Substitutions in a minibinder against a thioredoxin family protein

The target is a thioredoxin family protein from a Chitinophagaceae bacterium.

Target sequence: MKRNIIILSVLIILSSCSNTPFKNLSKVKYTTTRDEGHEGNSKIAIGIINRSVLENDTAFHWLNENYKFAKPDDANAVNAFEEKKDKFQVLIFGGTWCEDTKNLLPLFYKLADKSNYSEKNILLVAVDRTKVAVKDLHKKYNLQLLPTFIVLRNGIEVGRVVEYGKTGAIDKELGEIVSKIE

Starting binder: QPAEYSEEQAAFIMRRLRRAAARQAGSENPAESQEKLRRFFRFLARQYKHHREARRLLLALFRHVFQ

Predicted starting complex, target first:
């Protein structure tokens, strides 16, 4: 009886630690609206999206176009992402209408590709101009600007890069955060 | 002479700079827009840091825009 209670208690604790936003929000679930006053290629996605959503809609042609020109060439960042790849997740807030998201999100995906970093460890939360996110994630993470890249370890934020970062080298800045994960 | 980088890369840089400049010109908060444009120039300079001619072009354009 006491041994069974201890095992159950350990399982509950482990389950609680693993119940992060990623577990409950890993499935694509989003709506779209028109970006009023903006033509053609200004569709606003709201909710949980992934790379495939962006690749399969011509309104999001900027993803593949900007991926071509992205240069995430910081070797330390690539090495850190690859070495630590099973130890962290990345929560991304972005706007499909937001020019800075269009510049930076493709660079991040190219960093991930070069590092063999799995899409399943990336949670992409799309917001409109109100920056209100599903499940109040914008409040939980104090979202201010787009895009915001948040590095999580076991559901706990260990660092973030906001917009172009401090230096304009978001690959280097993300790599520095990841390299410190034990 | 941009012999070390493609015409496609030059067009990409120019399109993004034109969009950024248009956003600044239409902004209700010019100081905030100008700082965002500076951060964007730093991003581009970092992306092309190993491409000497592209970096020189970006620096020249930066001086032209902000001088």
């Amino acid at each position: 009886m006491k041994r069974n209670i201890i095992i159950l208690s350990v399982l509950i604790i482990l389950s609680s630690c693993s119940n992060t936003p990623f577990k409950n929000l890993s499935k694509v679930k989003y709506t779209t609206t028109r970006d009023e006053g903006h033509e053609g290629n200004s569709k606003i996605a709201i909710g949980i999206i992934n790379r495939s959503v962006l690749e399969n809609d011509t309104a999001f042609h900027w993803l593949n176009e900007n991926y071509k020109f992205a240069k995430p060439d910081d070797a330390n960042a690539v090495n850190a992402f690859e070495e630590k790849k099973d130890k962290f997740q990345v929560l991304i807030f972005g706007g499909t209408w937001c020019e800075d998201t269009k510049n930076l999100l493709p660079l991040f995906y190219k960093l991930a590709d070069k590092s063999n970093y799995s899409e399943k460890n990336i949670l992409l939360v799309a917001v409109d101009r109100t920056k209100v996110a599903v499940k109040d994630l914008h409040k939980k993470y104090n979202l201010q600007l787009l895009p915001t890249f948040i590095v999580l370890r076991n559901g706990i934020e260990v660092g973030r890069v906001v917009e172009y970062g401090k230096t304009g080298a978001i690959d280097k800045e993300l790599g520095e955060i990841v390299s410190k994960i034990e | 002479q941009p012999a070390e980088y493609s015409e496609e890369q030059a067009a990409f840089i120019m399109r993004r700079l034109r969009r950024a400049a248009a956003r600044q010109a239409g902004s209700e908060n010019p100081a905030e827009s100008q700082e965002k444009l500076r951060r964007f120039f730093r991003f581009l300079a970092r992306q092309y840091k190993h491409h000497r001619e592209a970096r020189r072009l970006l620096l020249a354009l930066f001086r032209h825009v902000f001088q």

Nothing here rests on measurement, and every structure and effect is predicted.

Round 1. With F12R and E35D, the binder is predicted to hold the target more tightly than the starting design does. Binder Phe12 lay against target Asn66 and Phe69, whereas Arg12 only grazes target Glu65, and position 35 makes no lasting contact. Binder Arg39 gains a hydrogen bond to the target's Gly165 backbone, which may help. Both substitutions enter the parent sequence.

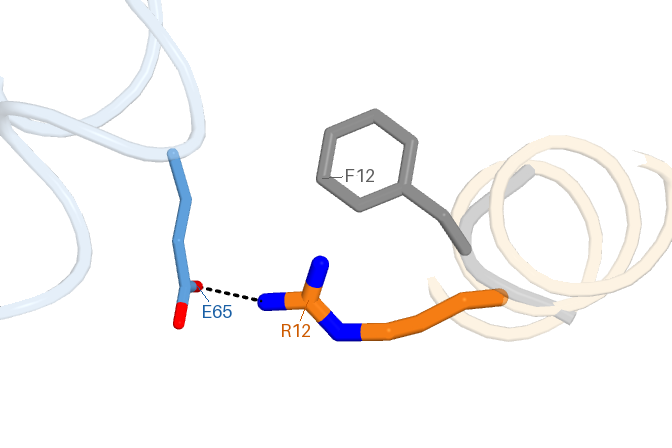
F12R near target Glu65, with the old side chain gray, the new one orange and target residues blue. Here and below, any dashes link polar atoms that lie close in one sampled model; the text counts only contacts that most of the models share.

Round 2. Where Y5F is made, predicted affinity climbs. Binder Tyr5, in a loop, has no steady contact, and Phe5 just brushes target Phe69. The benefit may be indirect, since the binder shifts and its Arg12 reaches target Glu99 and Asn103. Y5F stays.

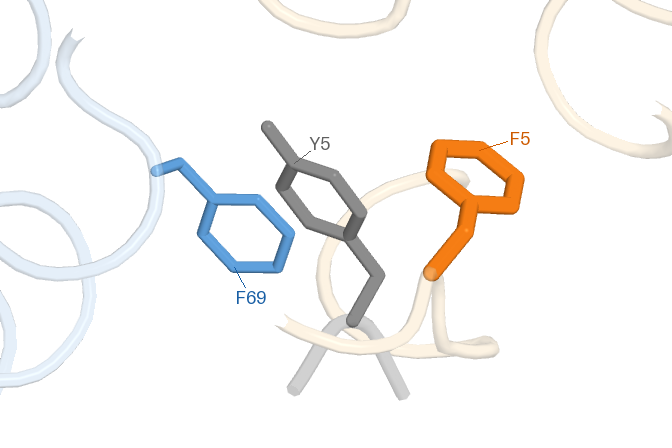
Y5F beside target Phe69.

Round 3. Q9E is expected to weaken binding. Glutamine and glutamate both rest on target Phe69 from the first helix, but the binder moves and its Arg12 loses Glu99 and Asn103. The added charge finds no salt bridge, a possible cost. The parent sequence stands.

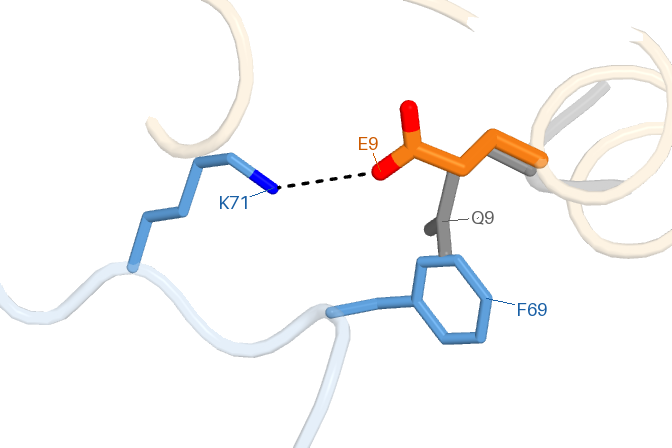
Q9E with target Phe69 and Lys71.

Round 4. Under Q9E and R19K, modelled binding is worse. Binder Lys19 pairs with target Glu99, where Arg19 only skimmed Asp100. However, binder Glu9 hardly reaches target Phe69, and Arg12 loses the same partners as before. Neither substitution is kept.

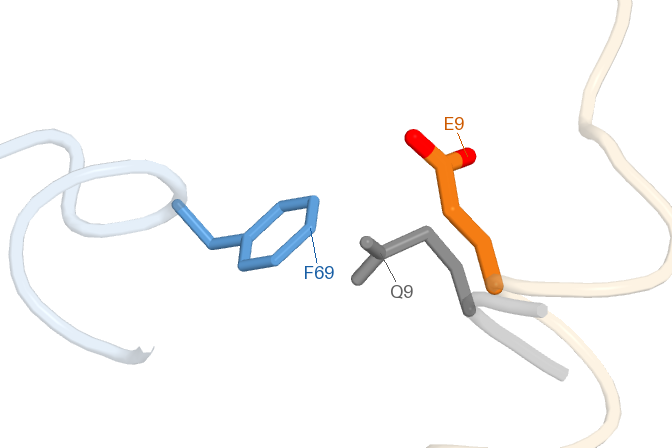
Q9E next to target Phe69.

Round 5. The variant with Q9E, R16I and F40V is predicted to bind far more tightly than the parent sequence. In a shifted pose, binder Glu9 keeps target Phe69 and forms a salt bridge with Lys71. Binder position 16 trades a salt bridge with target Asp100 for packing against Asn103, and Val40, on the second helix, retains phenylalanine's contact with target Tyr164. The smaller side chains may let the helices settle where Glu9 has a partner, though their contributions cannot be separated. All three carry forward.

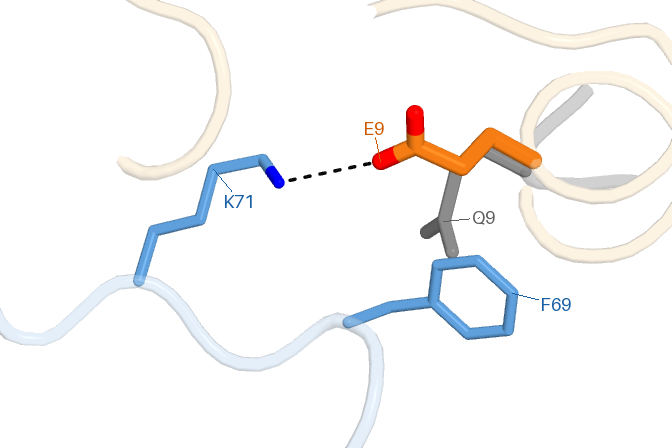
Q9E alongside target Phe69 and Lys71.

Round 6. Where S27A and Y48F are made, computed affinity drops sharply. Binder loop position 27 stays clear of the target. Binder Tyr48 leaned on target Lys71, but Phe48 contacts Phe69 instead, and binder Glu8 and Glu9 lose that ring. The tyrosine hydroxyl may suit the polar surroundings of Lys71, although S27A could also contribute. Both are dropped.

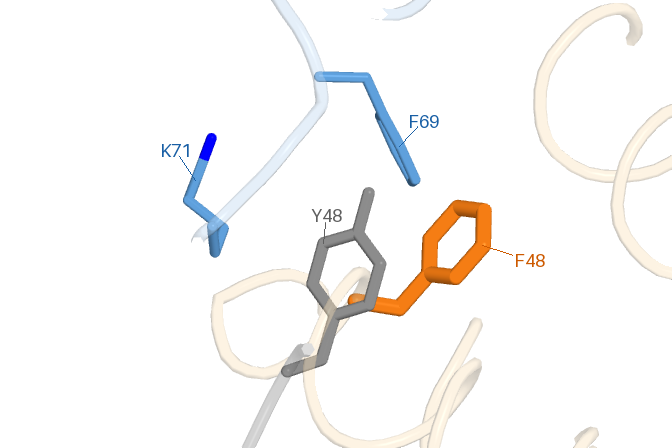
Y48F with target Phe69 and Lys71.

Round 7. E9Y, Q47W and H51W together are expected to weaken binding greatly. No reliable placement emerges, so the new contacts are unknown. All three original binder residues touched target Lys71: Glu9 by a salt bridge, Gln47 by a backbone hydrogen bond and His51 only lightly. Bulky aromatics plausibly crowd this polar site. The parent sequence is unchanged.

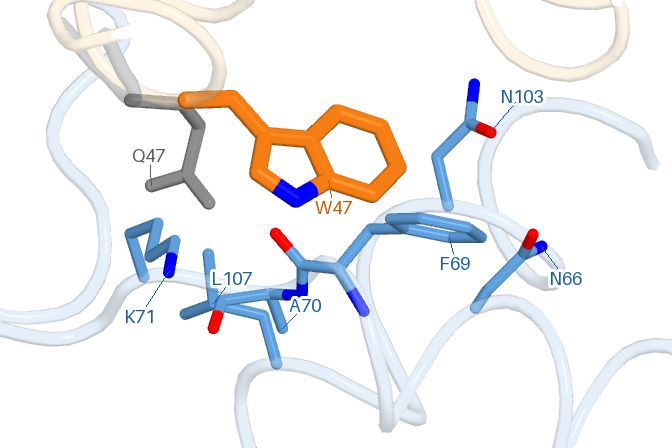
Q47W among target Asn66, Phe69, Ala70, Lys71, Asn103 and Leu107.

Round 8. Under R19F, F43E and H51Y, predicted binding is much worse, and the pose is uncertain. Binder Phe43 sat against target Asn103, Leu104 and Tyr164, a largely nonpolar patch where a carboxylate is probably costly. Phe19 also cannot reproduce arginine's salt bridge with target Glu99, while His51 had little contact to lose. None is retained.

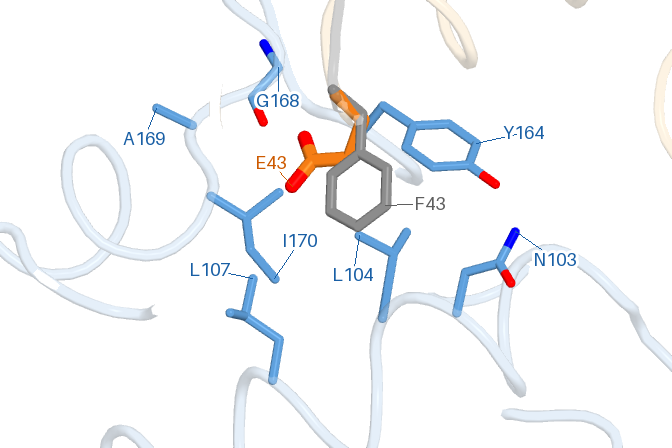
F43E, overlaid on the earlier pose, near target Asn103, Leu104, Leu107 and Tyr164.

Round 9. The variant carrying R23K, V40A and Q47R is predicted to bind far less tightly than the parent sequence. Its position on the target is unresolved. Lys23 preserves the charge that paired with target Asp100, but Ala40 offers target Tyr164 less surface, and arginine puts a positive charge where binder Gln47 met target Lys71. Any of these could matter, and all are discarded.

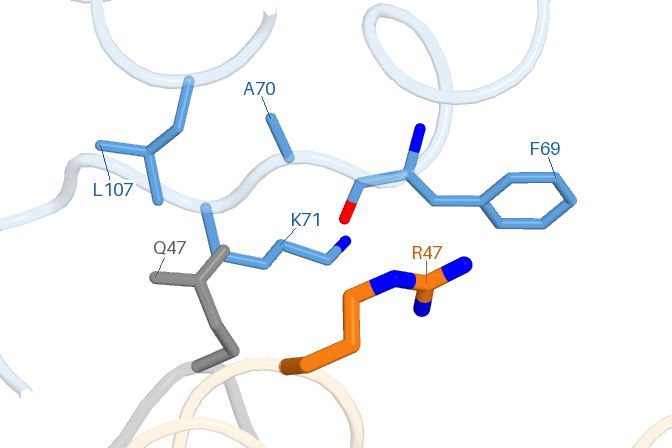
Q47R near target Phe69, Ala70, Lys71 and Leu107.

Round 10. Where E8W, R19K and K36H are made, modelled affinity rises. Binder Trp8 gives up glutamate's salt bridge with target Lys68 but offers Phe69 a broad aromatic surface. Lys19 keeps arginine's pairing with target Glu99. At binder position 36, salt bridges with target Asp100 and Glu163 give way to a hydrogen bond with Asp100, suggesting that fit can matter more than charge. All three join the parent sequence.

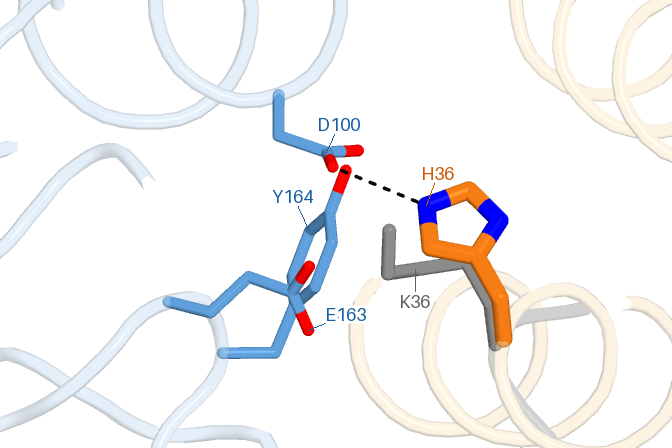
K36H with target Asp100, Glu163 and Tyr164.

Round 11. E9K, I16K and Y48I are expected to weaken binding severely. Binder Lys9 faces target Lys71 with a like charge, probably turning attraction into repulsion, and Ile48 loses tyrosine's contact with that residue. Lys16 adds hydrogen bonds to target Asn66 and Asn103, apparently too little to compensate, while binder Arg39 loses target Glu163. The set is dropped.

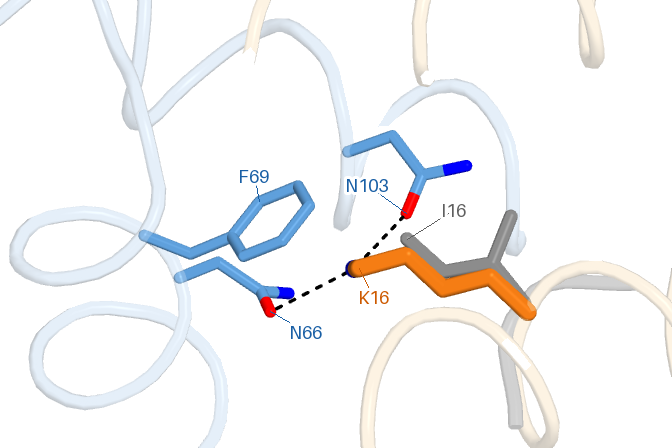
I16K beside target Asn66, Phe69 and Asn103.

Round 12. Under R12F, R15A and Q47N, computed binding is worse. Binder position 12 moves from target Phe69 to Asn66, Lys102 and Asn103, and position 15 makes no steady contact. The shorter Asn47 keeps the hydrogen bond to the target's Lys71 backbone. The binder shifts, however, breaking its Trp8 contact with Phe69 and its Glu9 salt bridge with Lys71, which may explain the loss. None carries forward.

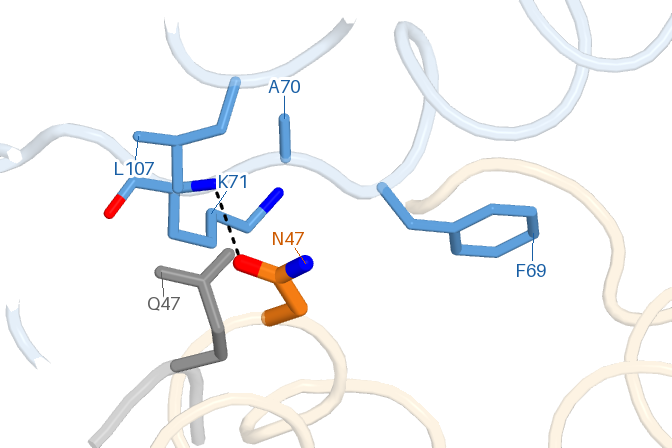
Q47N with target Phe69, Ala70, Lys71 and Leu107.

Round 13. The H36K variant is predicted to bind much less tightly than the parent sequence. Binder Lys36 pairs with target Glu163 but abandons histidine's hold on Asp100. Binder Arg39 also leaves target Tyr164, and Tyr48 leaves Lys71. This lone reversal suggests that His36 helps seat the second helix, and the histidine stays.

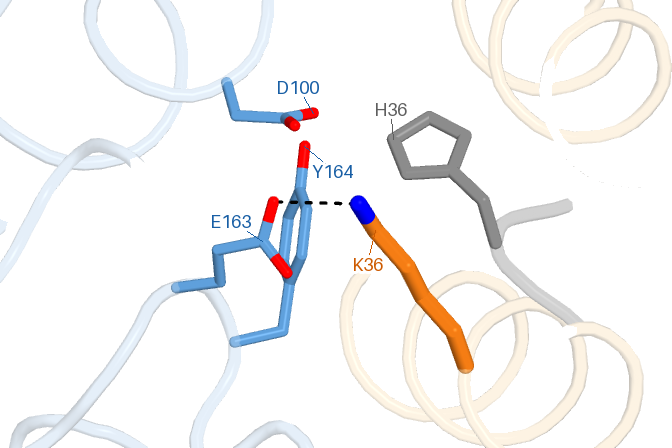
H36K near target Asp100, Glu163 and Tyr164.

Round 14. Where H36K and H50D are made, predicted affinity slips. Binder Lys36 now pairs with both target Asp100 and Glu163, but binder Arg39 loses Glu163 and Tyr164, perhaps because the two positive side chains compete. In the binder's loop, Asp50 loses histidine's faint contact with target Asp73. Neither is kept.

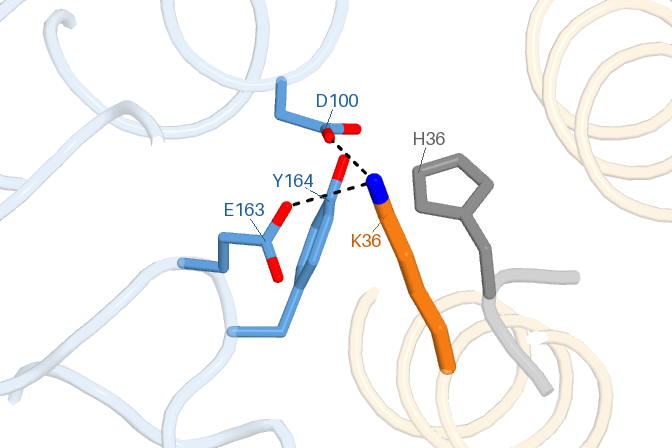
H36K beside target Asp100, Glu163 and Tyr164.

Round 15. A21L with R46Q is expected to improve binding. Binder position 21 stays off the target, so contacts do not explain any effect it has. Binder Gln46 rests on target Gly168 and Ala169 as arginine did, without placing a positive charge near target Lys172. Relief of that repulsion is a plausible reason. Both are kept.

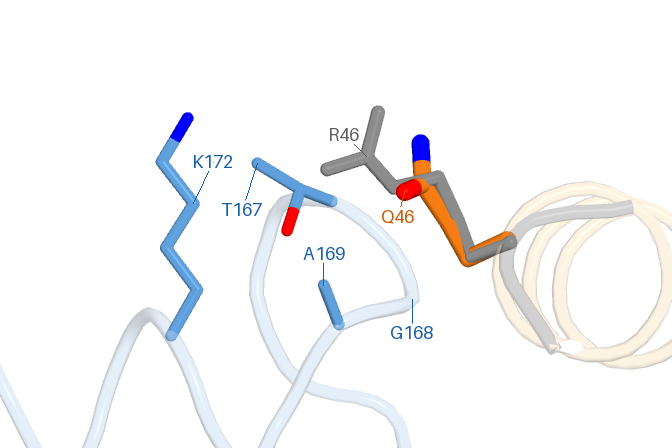
R46Q with target Thr167, Gly168, Ala169 and Lys172.

This last variant is the best overall, with a confidently modelled interface and far stronger predicted binding than the starting design.

Final binder: QPAEFSEWEAARIMRILRKALARQAGSENPAESQDHLRRVFRFLAQQYKHHREARRLLLALFRHVFQ

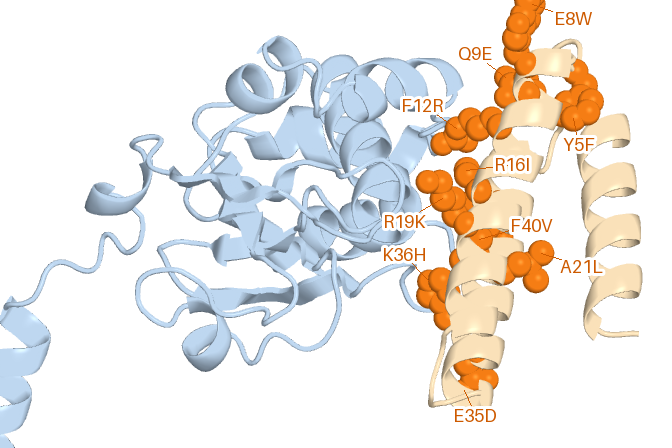
The final complex, with the target pale blue, the binder pale orange and side chains that differ from the start as orange spheres.

The predictions favor nonpolar contacts bordered by well-placed polar ones, though most preferences come from grouped substitutions. Binder Phe43 and Val40 cover target Tyr164, with Phe43 also reaching Leu104, while Ile16 meets target Asn103. Binder Trp8, Glu9 and Arg12 rest on target Phe69. Target Lys71 is best served by an acid at binder position 9, given a pose that lets them pair, together with Gln47 and Tyr48.

On the acidic side, the predictions favor positive binder residues at 19, 23 and 39, facing target Glu99, Asp100 and Glu163 respectively. They prefer histidine to lysine at 36, and neutral glutamine at 46. They argue against positive charges near target Lys71 or Lys172, bulky aromatics crowded around Lys71, and an acid at binder position 43.